# Nanobody replacements against an HTH araC/xylS-type domain-containing protein

The target was an HTH araC/xylS-type domain-containing protein.

Target sequence: MAQDLPRFTITRKGQRFVCPDGQDLLELAEAEGFSVSGVAEHLKLTNRQLEYAVERASGLRPKELFRRHRMLLARRLVAEGFSLQVIAQRLNFKHYTHFASEVKSYFDLPPRQFQKSVRALCPET

Starting nanobody, numbered sequentially along the chain: QVQLVESGGGLAKPGGSLRLSCVATGTIFNIYATGWYRQAPGKDRELVAEIISGRPPRYADSVKGRFTISRDDAKNAVYLQMSDLKSEDTAVYYCNIIDSPSGRSIYRARTYWGQGTRVTVSS

Predicted structure:
Amino acid sequence: MAQDLPRFTITRKGQRFVCPDGQDLLELAEAEGFSVSGVAEHLKLTNRQLEYAVERASGLRPKELFRRHRMLLARRLVAEGFSLQVIAQRLNFKHYTHFASEVKSYFDLPPRQFQKSVRALCPET
Amino acid sequence: QVQLVESGGGLAKPGGSLRLSCVATGTIFNIYATGWYRQAPGKDRELVAEIISGRPPRYADSVKGRFTISRDDAKNAVYLQMSDLKSEDTAVYYCNIIDSPSGRSIYRARTYWGQGTRVTVSS
């Protein structure tokens, strides 16, 4: 049944990933709170179908692609002057401690040191 | 291109009121989020009040019941009505707008900050 349908193909255009209906995949991921199953449900795909499409387009599983995007957005929001608490809420972390753990894991810095390091490289405008 | 112009700051007595205004010049596509932040000397910038599109306004605990945020999309304006002012409200207040082409994500949005307007509350 699913094999008889046209493949769901995500097209890479530079740094963007575009779905067949024209939606930007990373924008959709943010709208769905970075939930792989939420994105799959929105696109009317199984998780396996989404994994296949994303891996073909990006070389990453959706969970890792969305995590990378989420953490790069966190860095950008620090550079743009937002507090760590606001950033955690904006990026759909239920608890600040989860956000802090992800910062430490992804950037290899505690959150306050991460914040200082980003702001030292990107002064306020 | 886009600039945020804040006004309405100044000196107030405890128990007094001020109304802050923030007007964007230039082209705004869709305000995803907007808010007021404040910064006292030696402290981090903190959220005072915010509106994220599609959601009710949110306030810092320290200002709930005293401050009201509102927006006027036709004028690309954001307001903060401040009542029952206290000395701890003394700070520079900054307006923030996140302009998102889709109106639903930060990913491709542009973030704008005002230059700040000073509020001083003293007897």

All structures and binding effects described here were computed and would need experimental confirmation.

## Round 1: p.Ile98Arg

Binder Ile98, in CDR3, rested against target Phe82. Its replacement by arginine was predicted to be highly unfavorable for binding and was dropped. No reliable complex emerged, possibly because a charged side chain suited this aromatic neighbor poorly.

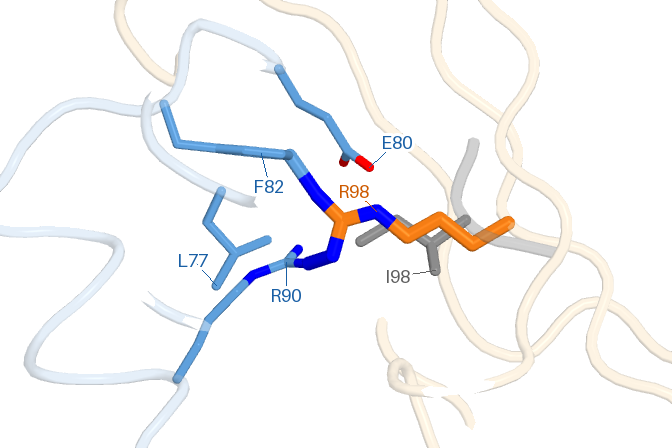
p.Ile98Arg, with the old side chain gray, the new one orange, and target Leu77, Glu80, Phe82 and Arg90 blue. Dashes in these pictures mark polar contacts in a single prediction; the text follows the consensus of the predictions, so the two can differ.

## Round 2: p.Ile98Leu and p.Ser102Met

In CDR3, Ile98 contacted target Phe82, and Ser102 hydrogen-bonded to target Glu27. As a result of these replacements, much predicted affinity was lost, and neither was kept. The binder's placement became uncertain. Altered branching or the missing hydroxyl could have been responsible.

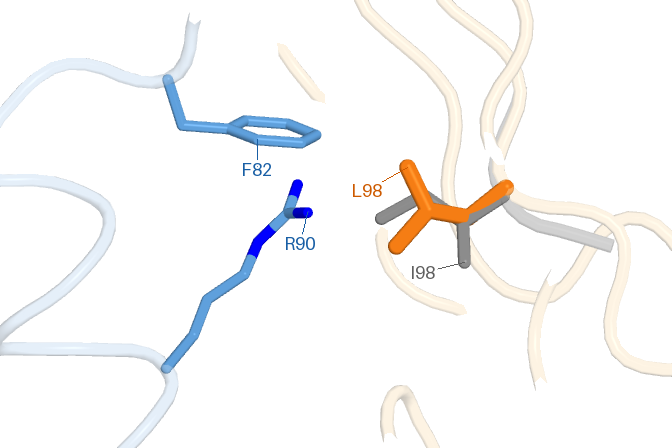
p.Ile98Leu beside target Phe82 and Arg90.

## Round 3: p.Arg104Ile and p.Arg108Tyr

CDR3 Arg104 hydrogen-bonded to target Gln23, while binder Arg108 lay near the similarly charged target Arg16. Once both were replaced, the modelled interaction weakened, so the starting design stayed. There was no dependable structure to explain the loss.

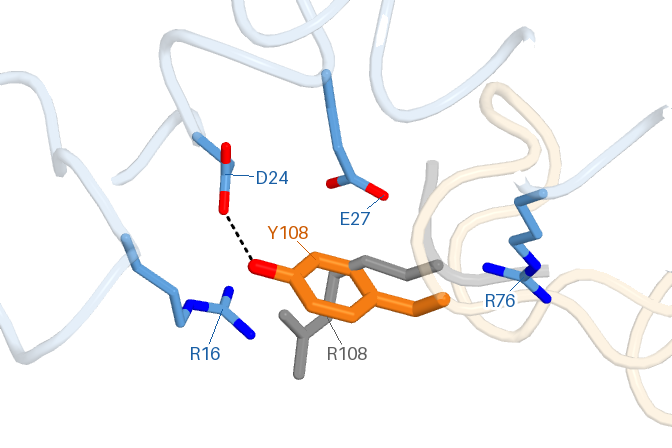
p.Arg108Tyr among target Arg16, Asp24, Glu27 and Arg76.

## Round 4: p.Ala33Gly

Ala33, in CDR1, grazed target Arg90. Glycine pushed predicted binding downward and was discarded. It made no persistent target contact, although binder Ile106 reached target Leu73. Even a methyl group near Arg90 apparently had value.

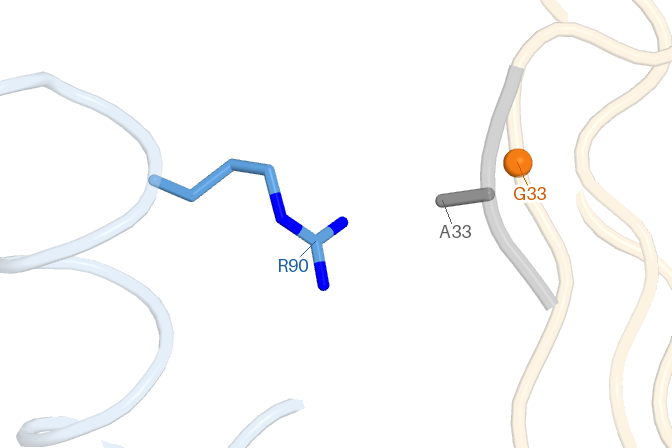
p.Ala33Gly near target Arg90.

## Round 5: p.Ala33Leu and p.Ser105Gly

Binder Ala33 only just reached target Arg90, while CDR3 Ser105 hydrogen-bonded to target Glu27 and lay against it and Glu30. The computed verdict on replacing both was improvement, making this the best design so far.

Leu33 packed against target Arg90, whereas Gly105 merely brushed target Glu30. Binder Arg104 and Tyr107 gained packing with target Glu27 and Leu73, respectively, while binder Leu47 and Ile98 lost theirs with target Val86 and Phe82. Leucine's reach may have outweighed the losses, but the replacements were not tested separately.

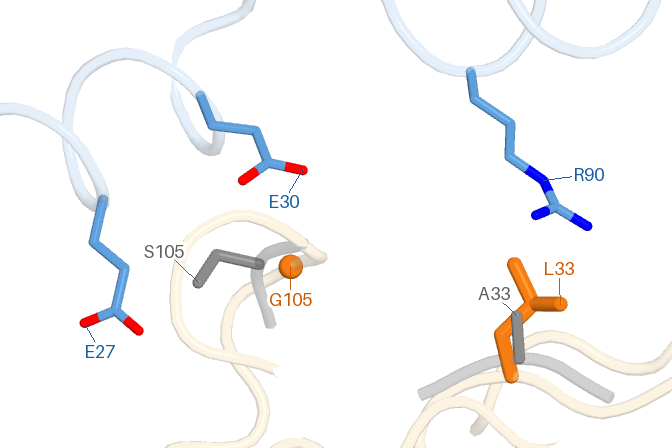
p.Ala33Leu and p.Ser105Gly with target Glu27, Glu30 and Arg90.

## Round 6: p.Leu33Ile

Binder Leu33 leaned on target Arg90. The sequence containing isoleucine was predicted to bind more tightly and was carried forward. Ile33 kept that contact, and binder Leu47 and Ile98 regained target Val86 and Phe82. Branching nearer the backbone probably filled the space with less disturbance to its neighbors.

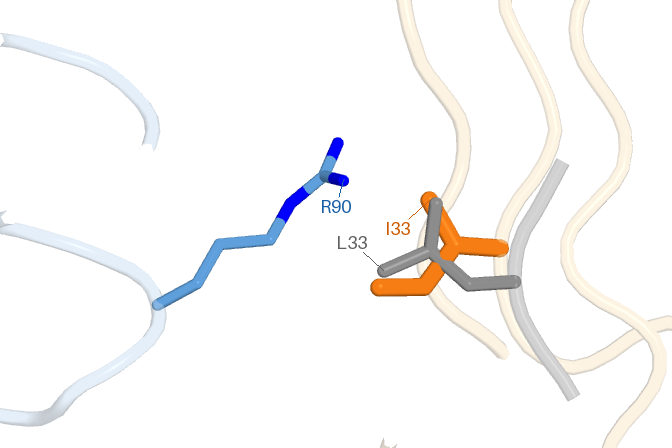
p.Leu33Ile beside target Arg90.

## Round 7: p.Asn96Asp and p.Arg108Tyr

CDR3 Asn96 touched target Phe82. Binder Arg108, near target Arg16, lay against target Asp24 and Glu27 and formed a salt bridge with Asp24. Replacing both was strongly unfavorable for predicted binding, and the pair was rejected.

Asp96 still met target Phe82, and Tyr108 contacted target Arg16, Asp24 and Glu27. However, the salt bridge vanished, and binder Tyr107 lost its packing with target Leu26 and Glu27. Those losses, or a carboxylate beside an aromatic ring, may have outweighed any relief of charge repulsion.

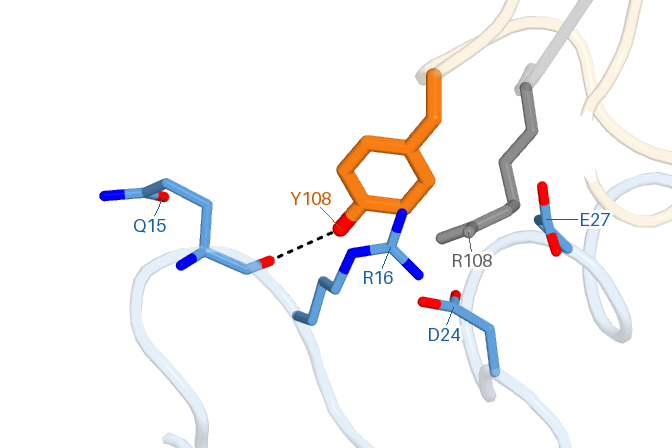
p.Arg108Tyr with target Gln15, Arg16, Asp24 and Glu27.

## Round 8: p.Arg58Gln and p.Tyr107His

CDR2 Arg58 hydrogen-bonded to target Gln89. CDR3 Tyr107 nestled among target Leu26, Glu27, His69 and Leu73, with backbone hydrogen bonds to target Glu30 and Arg76. These replacements cost substantial predicted affinity and were set aside.

Gln58 scarcely reached target Gln89. His107 kept the backbone bonds and hydrogen-bonded to target His69 but lost Leu73, while binder Ile106 gained packing with target Glu30 and Leu73. The smaller ring or the lost Gln89 bond plausibly mattered.

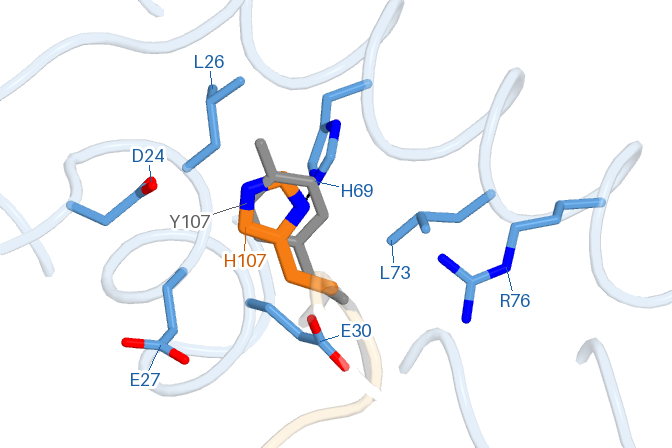
p.Tyr107His amid target residues including Leu26, Glu27, His69 and Leu73.

## Round 9: p.Asn96Ser and p.Gly105Asn

Binder Asn96 sat against target Phe82, and binder Gly105 skimmed target Glu30. Once serine and asparagine were introduced, the modelled interaction weakened sharply, and both were dropped. No trustworthy arrangement was found, leaving the cause unresolved.

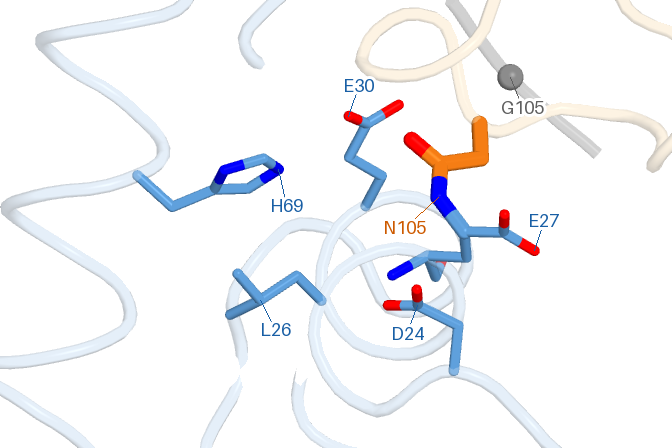
p.Gly105Asn with target Asp24, Leu26, Glu27, Glu30 and His69.

## Round 10: p.Ile106Val and p.Tyr107Arg

In CDR3, Ile106 touched target Leu77, and Tyr107 touched target Leu26, Glu27, His69 and Leu73. Both made backbone hydrogen bonds to target Glu30 and Arg76. Replacing them pushed predicted binding far downward, so neither change was retained. The binder could not be placed reliably, perhaps because the loop had lost hydrophobic surface.

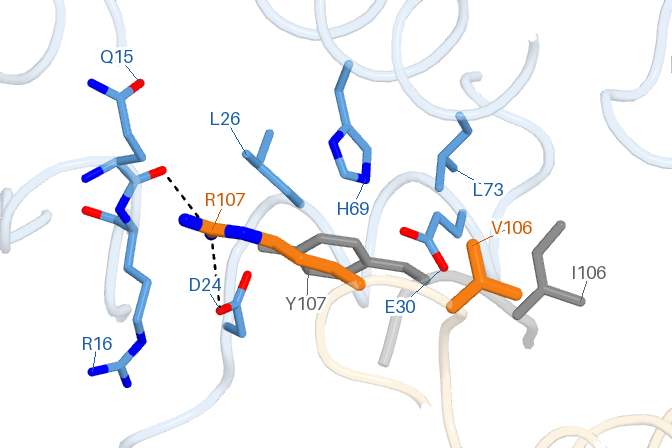
p.Ile106Val and p.Tyr107Arg with target residues including Leu26, Glu30, His69 and Leu73.

## Round 11: p.Arg58Leu and p.Gly105Thr

Binder Arg58 hydrogen-bonded to target Gln89, while binder Gly105 lightly touched target Glu30. The computed verdict on the pair was essentially no change, and the best design so far stood.

Thr105 hydrogen-bonded to target Glu27 and packed against it, Glu30 and Ala31, and binder Tyr107 reached target Asp24. Leu58 only grazed target Gln89, and binder Arg104 lost its bond to target Gln23. Gains and losses may have cancelled.

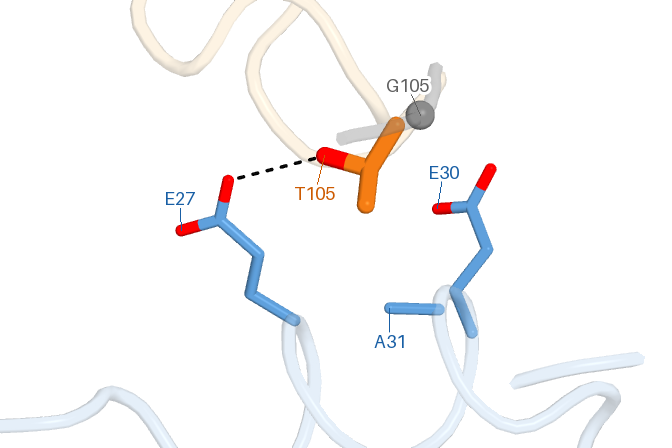
p.Gly105Thr beside target Glu27, Glu30 and Ala31.

## Round 12: p.Arg104Tyr and p.Thr111Tyr

In CDR3, Arg104 hydrogen-bonded to target Gln23, while Thr111 hydrogen-bonded to target Glu80 and rested on it and Phe82. The sequence containing both tyrosines was predicted to bind more tightly and became the best design so far.

Tyr104 hydrogen-bonded to the backbone of target Asp24 and lay against target Glu27. Tyr111 spread across target Arg76, Leu77, Glu80 and Phe82. Binder Tyr107 gained packing and a hydrogen bond with target Asp24, while binder Ile106 reached target Leu73 but lost its backbone bond to Arg76. Broader coverage by the rings probably helped, though neither could be credited alone.

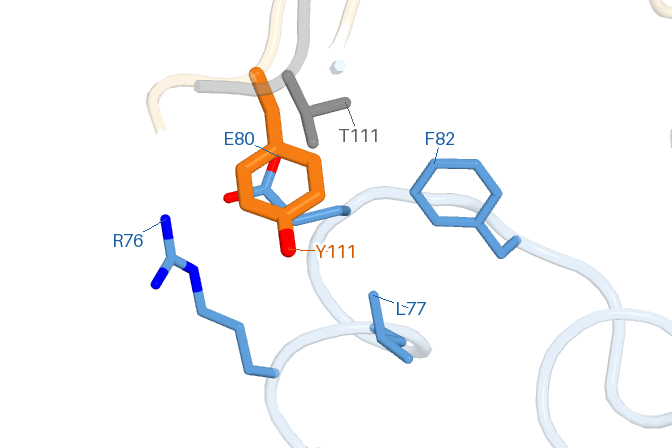
p.Thr111Tyr with target Arg76, Leu77, Glu80 and Phe82.

## Round 13: p.Ile33Ala

Binder Ile33 lay against target Arg90. Returning to alanine was unfavorable for predicted binding, so isoleucine stayed. Ala33 held no lasting target contact, and binder Ile106 also lost touch with Arg90. This supported a need for nonpolar bulk at position 33.

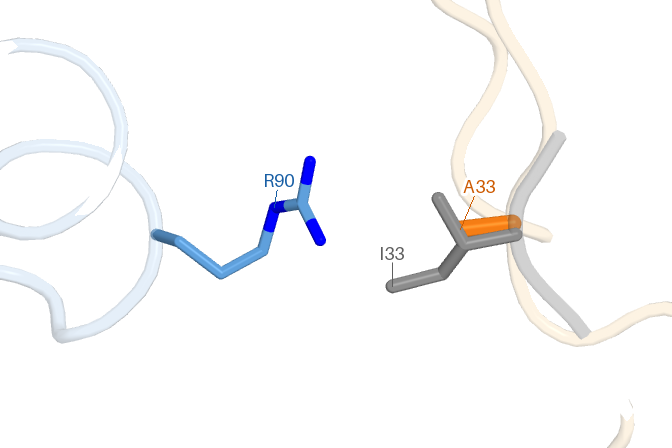
p.Ile33Ala near target Arg90.

## Round 14: p.Tyr107Leu

Binder Tyr107 hydrogen-bonded to target Asp24 and packed against it, Leu26, Glu27, Glu30 and His69. With leucine there, a large amount of predicted affinity was lost, and tyrosine was retained.

Leu107 preserved the backbone bonds to target Glu30 and Arg76 but lost Asp24 and the packing with Glu30. Binder Arg108 gained a salt bridge to target Asp24, while binder Ile98 left target Phe82. The site seemingly needed tyrosine's ring, its hydroxyl, or both.

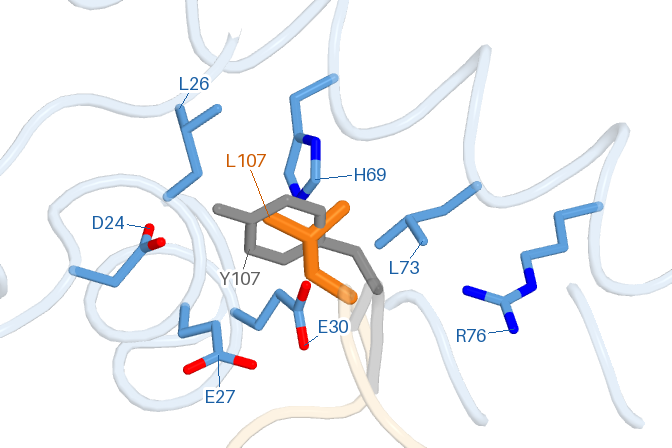
p.Tyr107Leu amid target residues including Asp24, Leu26, Glu27, Glu30 and His69.

## Round 15: p.Asn96Leu and p.Ala109Tyr

In CDR3, Asn96 contacted target Phe82, and Ala109 made a backbone hydrogen bond to target Arg76. Once both were replaced, the modelled interaction weakened greatly, and the pair was discarded. Crowding was a possible cause, but no dependable complex was available to show it.

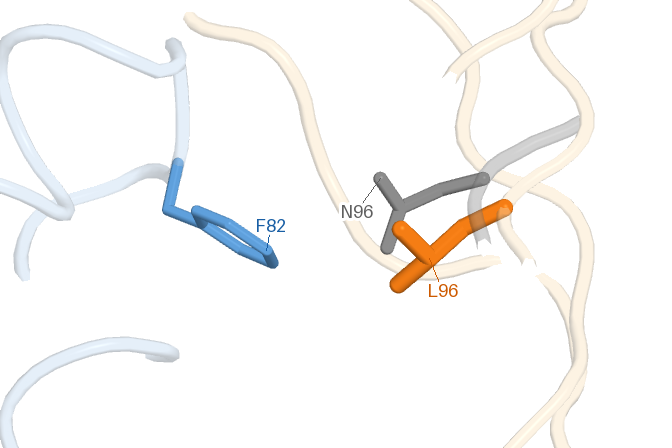
p.Asn96Leu beside target Phe82.

## The resulting design

The overall best design came from round 12 and carried p.Ala33Ile, p.Arg104Tyr, p.Ser105Gly and p.Thr111Tyr. It was predicted to bind far better than the start, with a confidently modelled interface.

Final sequence: QVQLVESGGGLAKPGGSLRLSCVATGTIFNIYITGWYRQAPGKDRELVAEIISGRPPRYADSVKGRFTISRDDAKNAVYLQMSDLKSEDTAVYYCNIIDSPSGYGIYRARYYWGQGTRVTVSS

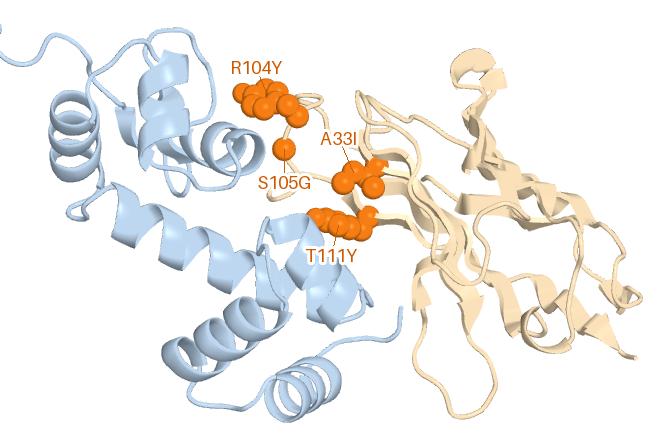
The final complex, with the target pale blue, the binder pale orange, and side chains differing from the start as orange spheres.

## What this target wanted from a binder

The predictions favored isoleucine at binder position 33, against target Arg90, and tyrosine at 107, among target Asp24, Leu26, Glu27 and His69. They also favored tyrosines at 104 and 111, tested together, which covered target Glu27 and the surface from Arg76 to Phe82. Position 105 accommodated glycine or threonine, each tested alongside another replacement.

The best model kept binder Tyr37, Asn96, Ile98 and Trp113 around target Phe82, along with CDR3 backbone bonds to target Glu30 and Arg76. Acidic binder Glu50 and Asp44 formed salt bridges with target Arg90 and Arg112, although neither was varied.

The predictions argued against small residues at 33, arginine at 98 and leucine at 107. Every variant that altered binder Asn96, Ile98 or Tyr107 fared far worse, though most carried a second replacement.